User: The target is a type II toxin-antitoxin system RelE/ParE family toxin from the Chryseobacterium group.

Target sequence: MLYFKVMKIEITPEFQAKLKRQIIYISQDKPLAAKNLSKLIYSEIRKNGNMAFKHKISKFFRSDQIRELIVKGSSIIYEIVRSENKIVVFGFHKWEEELRE

Starting minibinder: NRLIRIMHQFLRPNVTMLIKLAQRLIRVAKRKNTPEANKIEAEVEAVLRKVRALEAKANKKGLSKAQIDALEAEADKFQIELFALKKRLKKVQ

This is the structural model for those sequences.
């Protein structure tokens, strides 16, 4: 069995603030869906420690160490910091394509 | 320093997404061409002007963490406004 290096997950206050703002907006119409989305996003982030290199490289940055985790039409943006064996979740935004519907 | 730089780089894609959304809403509103759609188009155009002003601020060098946080909050406000306008526009025949 190969040794797997489990990465520490760091979530920035800036990501938390941005996500909270979006969740509050959704909750004005659909409070249960907003709560479930928030839980789903944090659950998917926690899973990411084992699969950080499997998600797509962000085309908005000049680094193959910045990846995007997609959850229900939203992008969670994180950086792989190999020297510290961690990922840093710092960004959140919705894709224009999700907005087409 | 590093986190500040990364967050500044993230701000630009956010602003680009807002501009693209506003432009799409303007195109949809023009195609519908009803009094209600024309009113919504004007509201979207007003938001787009503010987003372009935000873009100019986001392109400045040497922004502090507080300045970047303020610009991100402003971008979130415009996103909420544009999503509300999108909902209104979808209801127009």
């Amino acid at each position: 069995m190969l040794y797997f290096k489990v990465m520490k997950i760091e979530i920035t206050p800036e990501f938390q603030a941005k996500l909270k703002r979006q969740i509050i907006y959704i909750s004005q119409d659909k409070p249960l869906a907003a709560k479930n989305l928030s839980k789903l996003i944090y659950s998917e982030i926690r899973k990411n420690g084992n699969m950080a290199f499997k998600h797509k490289i962000s085309k908005f940055f000049r680094s193959d160490q910045i990846r995007e985790l997609i959850v229900k039409g939203s992008s969670i943006i994180y950086e792989i910091v190999r020297s510290e064996n961690k990922i840093v979740v710092f960004g959140f935004h919705k894709w224009e394509e999700e907005l087409r519907e | 320093n590093r986190l500040i730089r990364i967050m500044h780089q993230f701000l630009r894609p956010n602003v680009t997404m807002l501009i693209k959304l506003a432009q799409r809403l303007i195109r949809v509103a023009k195609r519908k061409n009803t009094p209600e759609a024309n009113k919504i188009e004007a509201e979207v155009e007003a938001v787009l002007r503010k987003v372009r002003a935000l873009e100019a601020k986001a392109n400045k060098k040497g922004l502090s963490k507080a300045q970047i946080d303020a610009l991100e909050a402003e971008a979130d406000k415009f996103q909420i406004e544009l999503f509300a306008l999108k909902k209104r526009l979808k209801k127009v025949q």

All structures and binding effects discussed here are computational predictions, not measurements.

The first trial makes the changes F10M/P13S/F83R in the binder's first and third helices. How does it fare?

Expert: It ranks about the same, so the start remains the running best. Methionine at 10 keeps the target's I77 and G91 and adds H93, but loses K18, F61, F90 and F92. Serine at 13 still meets the target's F60. Arginine at 83 trades packing on the target's Y25 and L99 for a salt bridge with E96. Gains and losses may cancel.

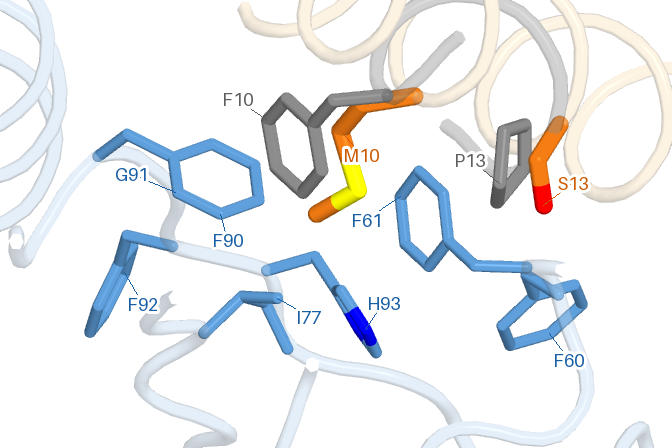
F10M and P13S near the target's F60, I77 and H93, with old side chains gray, new ones orange and target residues blue. Dashes in these pictures mark polar contacts in a single prediction; the text goes by what most predictions agree on, which may be fewer bonds.

User: What about P13I alone?

Expert: Predicted binding is greatly improved, and this becomes the running best. Proline touches only the target's F60, whereas isoleucine packs against both F60 and F61. The binder's Q9 and N14 also gain hydrogen bonds to the target's F60 backbone and W95. Isoleucine probably covers the aromatic pair better, and removing proline may steady the first helix.

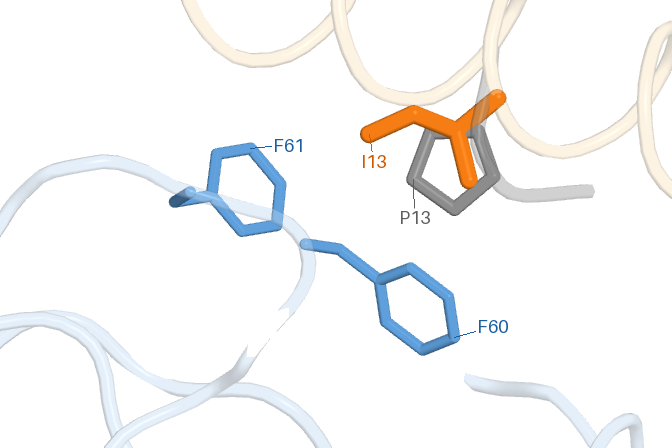
P13I beside the target's F60 and F61.

User: What does R2A/M17F/E72Q do?

Expert: The design ranks lower. Binder positions 2 and 72 lose their salt bridges to the target's E79 and K18. In the first helix, phenylalanine at 17 keeps the target's W95 but exchanges F60 and L99 for H93. Any of these could be responsible.

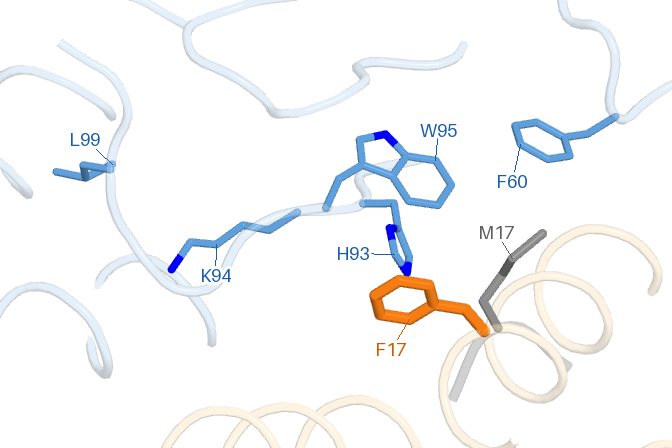
M17F with the target's F60, H93, W95 and L99.

User: And K87R, in the third helix?

Expert: Predicted binding is reduced. Lysine has no lasting contact, while arginine hydrogen-bonds to the target's Y25. However, the binder's K65 loses its salt bridge to the target's E14, and the binder's R24 stops packing on the target's L99, which may outweigh the new bond.

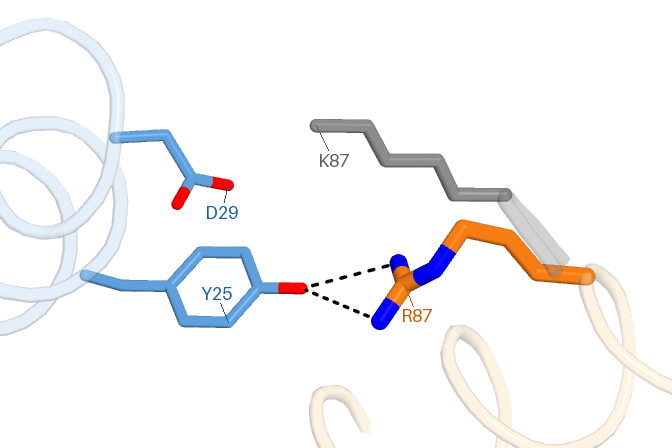
K87R near the target's Y25 and D29.

User: How does I6L compare?

Expert: It ranks level with the running best and is not kept. Leucine retains isoleucine's contacts with the target's F61 and F90 and adds I66 and E79, while the binder's M7 and R24 lose contacts. Either hydrophobic shape seems acceptable here.

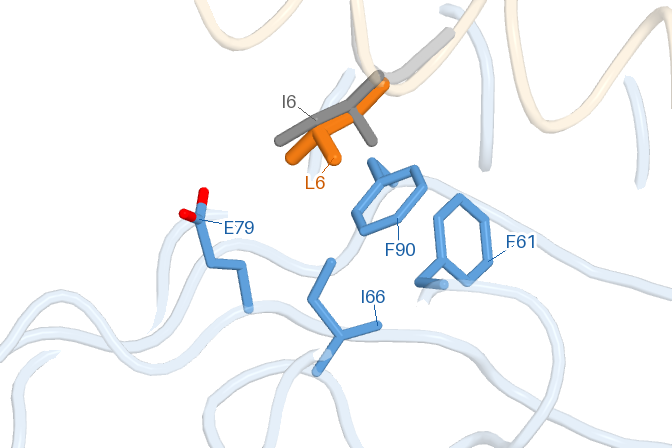
I6L among the target's F61, I66, E79 and F90.

User: What happens with L18Y/K20F/E72A?

Expert: This ranks far lower. Tyrosine at 18 gives up leucine's packing on the target's W95 and only grazes its K18. Alanine at 72 removes the salt bridge to that same lysine, and binder position 20 makes no stable contact either way. The binder's F10 also loses several partners, so the blame cannot be assigned to one change.

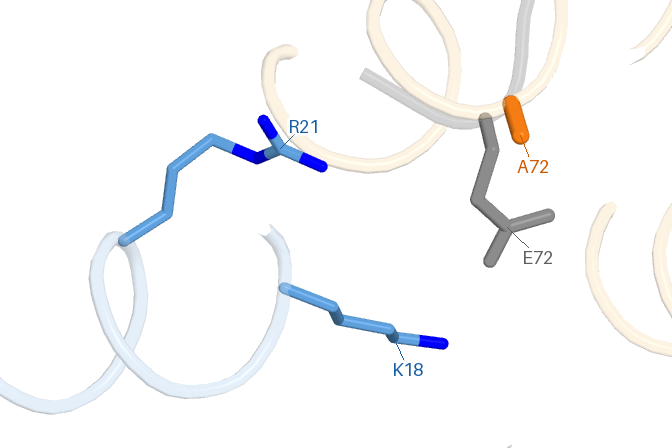
E72A near the target's K18 and R21.

User: What about Q79L, in the third helix?

Expert: Predicted binding is reduced. Both side chains pack on the target's W95, and the only contact lost is between the binder's F10 and the target's H93. The contacts do not clearly explain the drop.

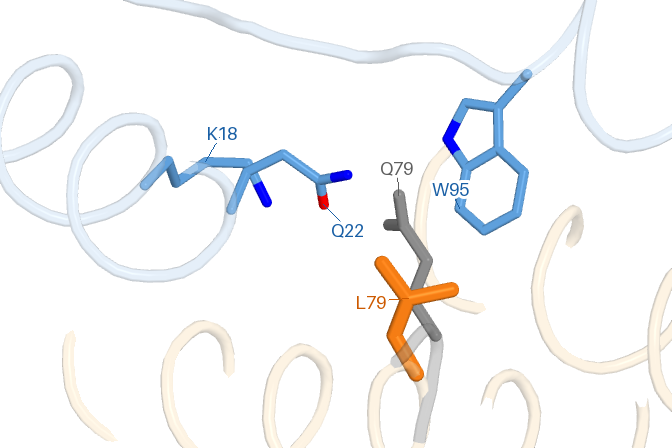
Q79L with the target's K18, Q22 and W95.

User: How does F10I do?

Expert: It ranks much lower. Phenylalanine reaches the target's K18, F61, I77, G91, F92 and H93, whereas isoleucine meets just I77 and F90. A short, branched side chain probably cannot span this pocket. The longer methionine may reach farther, though it appears only alongside other changes.

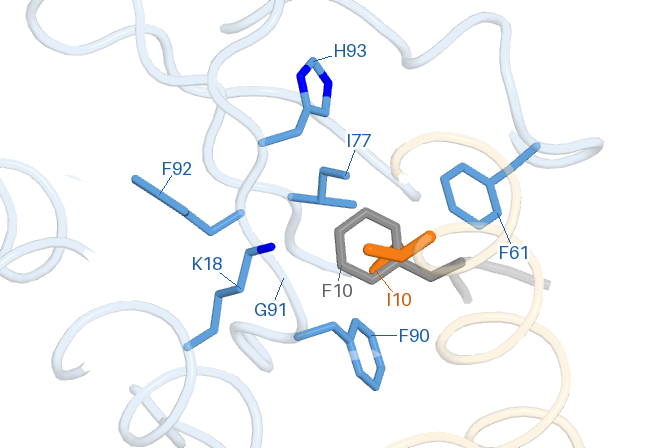
F10I among the target's F61, I77, F90, F92 and H93.

User: And M7L/A73Y/I80N?

Expert: Predicted binding is improved, making this the new running best. Leucine at 7 keeps methionine's contacts with the target's E14 and F90, and asparagine at 80 still rests on the target's Y25. Tyrosine at 73 packs on the target's R21, which alanine hardly reaches. That is the visible difference, but no single change can be credited.

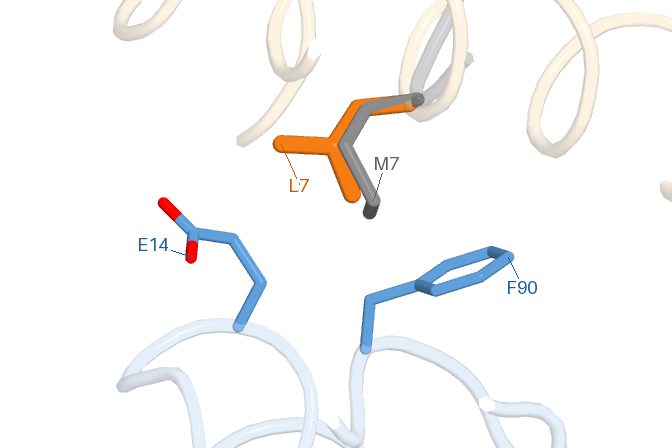
M7L beside the target's E14 and F90.

User: What does N14D do in the first helix?

Expert: The design ranks lower. Aspartate gains a salt bridge with the target's K18 but loses asparagine's hydrogen bond to W95, and the binder's L18 leaves that tryptophan too. The neutral amide seems better at holding this arrangement together.

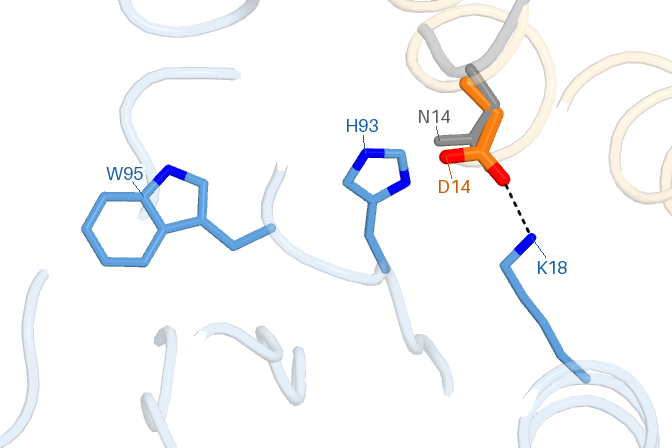
N14D with the target's K18, H93 and W95.

User: What about Y73E?

Expert: Predicted binding is essentially unchanged, so tyrosine stays. Glutamate also packs on the target's R21, without forming a salt bridge. This suggests that the contact needs no aromatic ring.

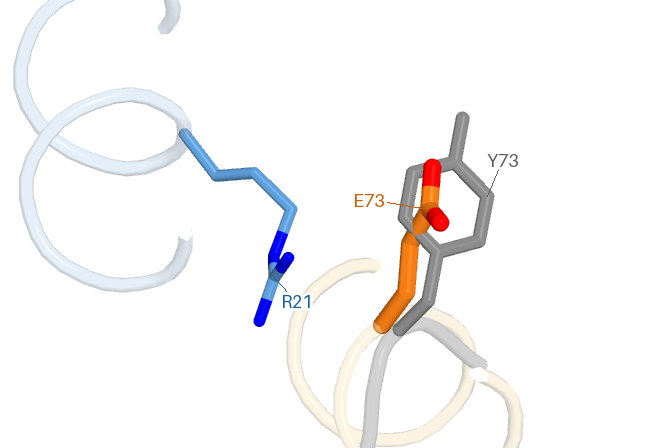
Y73E beside the target's R21.

User: How does Q9L fare?

Expert: It ranks lower. Leucine still packs on the target's F61 but cannot reproduce glutamine's hydrogen bond to the F60 backbone. That polar link probably helps anchor the first helix to this target loop.

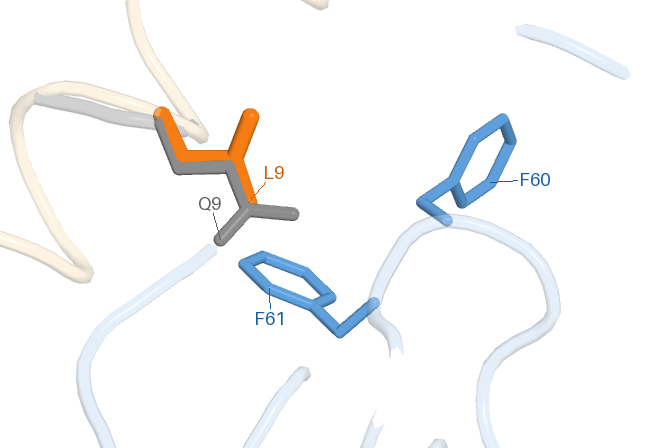
Q9L next to the target's F60 and F61.

User: And L18F?

Expert: Predicted binding is sharply reduced. Leucine packs on the target's W95, while phenylalanine finds no steady partner, and the binder's N14 and M17 lose W95 as well. Together with the earlier tyrosine, this suggests that an aromatic ring fits poorly here.

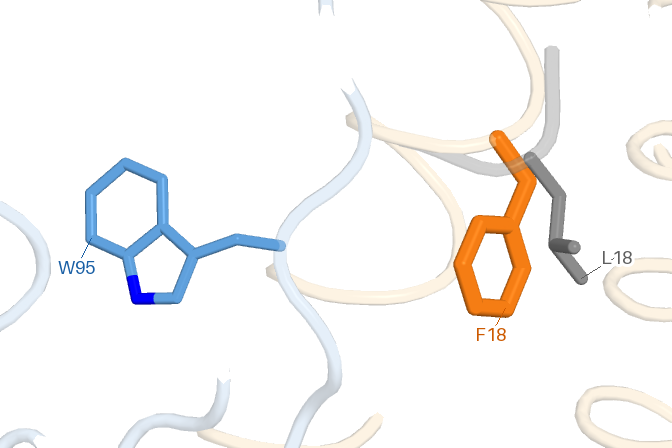
L18F near the target's W95.

User: What happens with R24K, in the first helix?

Expert: The ranking hardly moves, and arginine stays. Lysine still packs on the target's E101 but drops the hydrogen bonds to the backbone of L99 and R100. Those bonds to the target's tail appear dispensable.

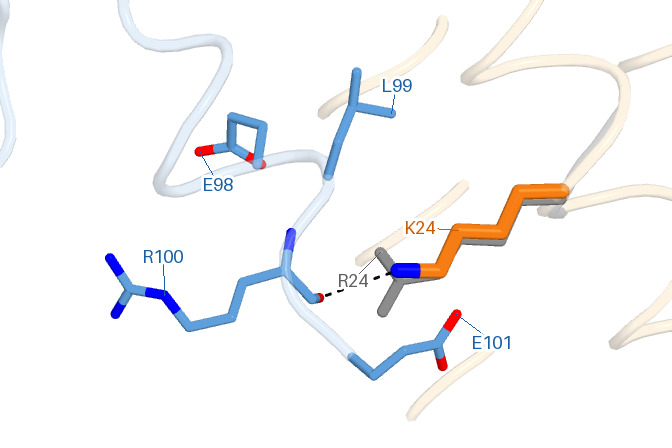
R24K with the target's L99, R100 and E101.

User: What about L7V?

Expert: It ranks far below the running best. Valine keeps the target's F90 but no longer reaches E14, whereas leucine and methionine can touch both. Length probably matters, and valine is also less favorable in a helix.

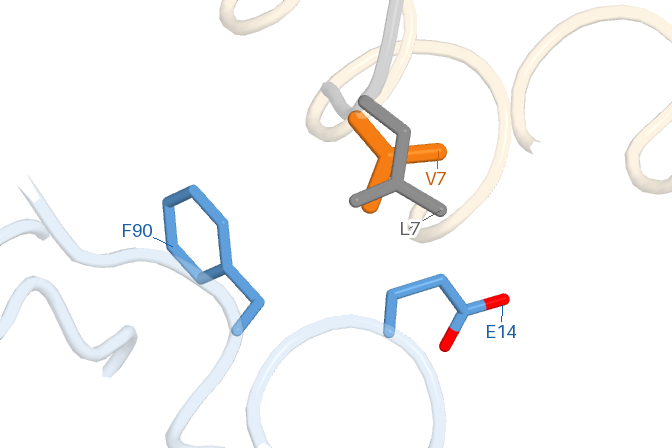
L7V beside the target's E14 and F90.

User: How does F83K compare?

Expert: Predicted binding is reduced. Phenylalanine packs on the target's E98, while lysine only brushes Q22. The binder's L18 and L21 also lose the target's W95 and L99, and new polar contacts elsewhere apparently fail to compensate. Charge alone may not be the problem, since arginine here is tolerated in the first trial's combination.

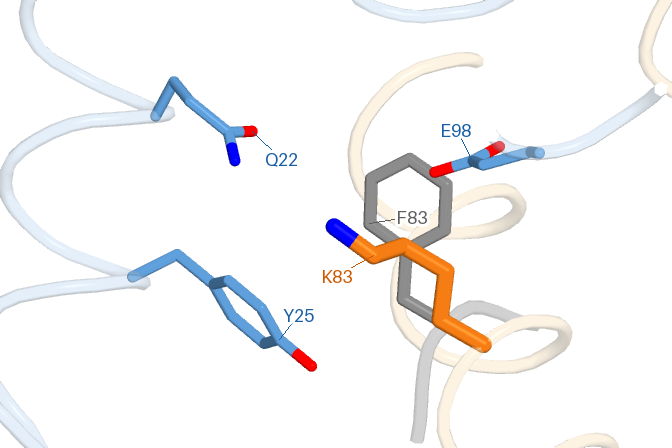
F83K with the target's Q22, Y25 and E98.

User: And R2Q/L18F/F83Y?

Expert: This ranks much lower. Glutamine at 2 replaces the salt bridge to the target's E79 with a hydrogen bond. Position 18 shifts from the target's W95 to H93, and position 83 from its E98 to E96. L18F causes a large drop by itself, so it could account for the result.

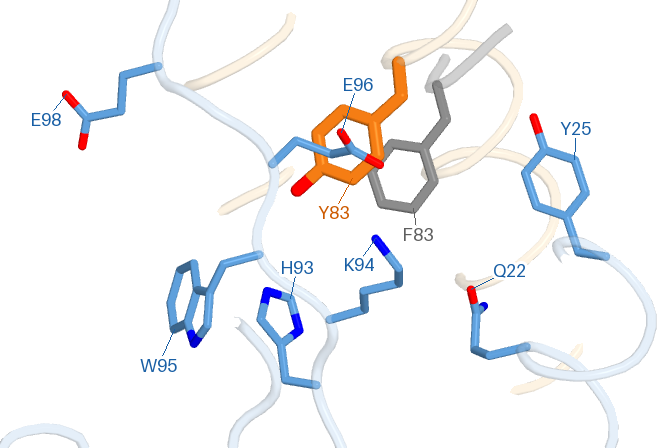
F83Y near the target's W95, E96 and E98.

User: What does K65R do in the third helix?

Expert: It ranks higher and becomes the running best. Arginine keeps lysine's salt bridge with the target's E14 and also packs against it, as does the binder's D69. The binder's R24 gains a hydrogen bond to the target's E98 backbone. Arginine's broad, flat charged group probably covers E14 better.

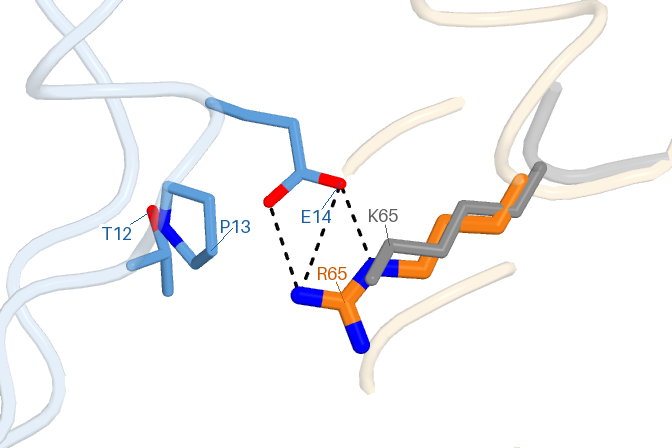
K65R with the target's T12, P13 and E14.

User: Which design is best overall, and what does this target want?

Expert: The best combines M7L/P13I/K65R/A73Y/I80N. It ranks far above the start, with a confidently predicted interface.

Final sequence: NRLIRILHQFLRINVTMLIKLAQRLIRVAKRKNTPEANKIEAEVEAVLRKVRALEAKANKKGLSRAQIDALEYEADKFQNELFALKKRLKKVQ

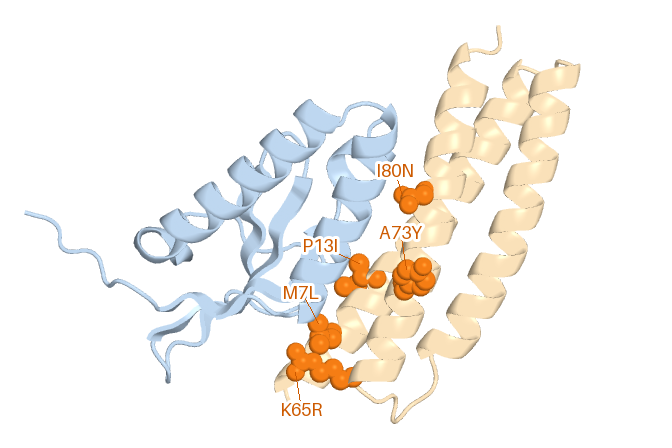
The final complex, with the target pale blue, the binder pale orange and side chains that differ from the start as orange spheres.

The predictions favor a closely fitted hydrophobic face on the binder's first helix. That means phenylalanine at 10 in the pocket around the target's I77 and F92, isoleucine at 13 on its F60 and F61, leucine at 7 reaching its E14 and F90, and leucine at 18 on its W95. Neutral amides at binder positions 9 and 14 supply hydrogen bonds to the target's F60 backbone and W95.

On the third helix, they favor arginine at 65 against the target's E14, glutamine at 79 on its W95 and phenylalanine at 83 by its Y25 and E98. The binder's R2, E72 and D76 keep salt bridges with the target's E79, K18 and R21, though their individual value is untested. Binder positions 6, 24 and 73 tolerate the alternatives tried.

The predictions argue against short, branched side chains at binder positions 7 and 10 and aromatic rings at 18. Less strongly, they disfavor leucine at 9 or 79, aspartate at 14, lysine at 83 and arginine at 87.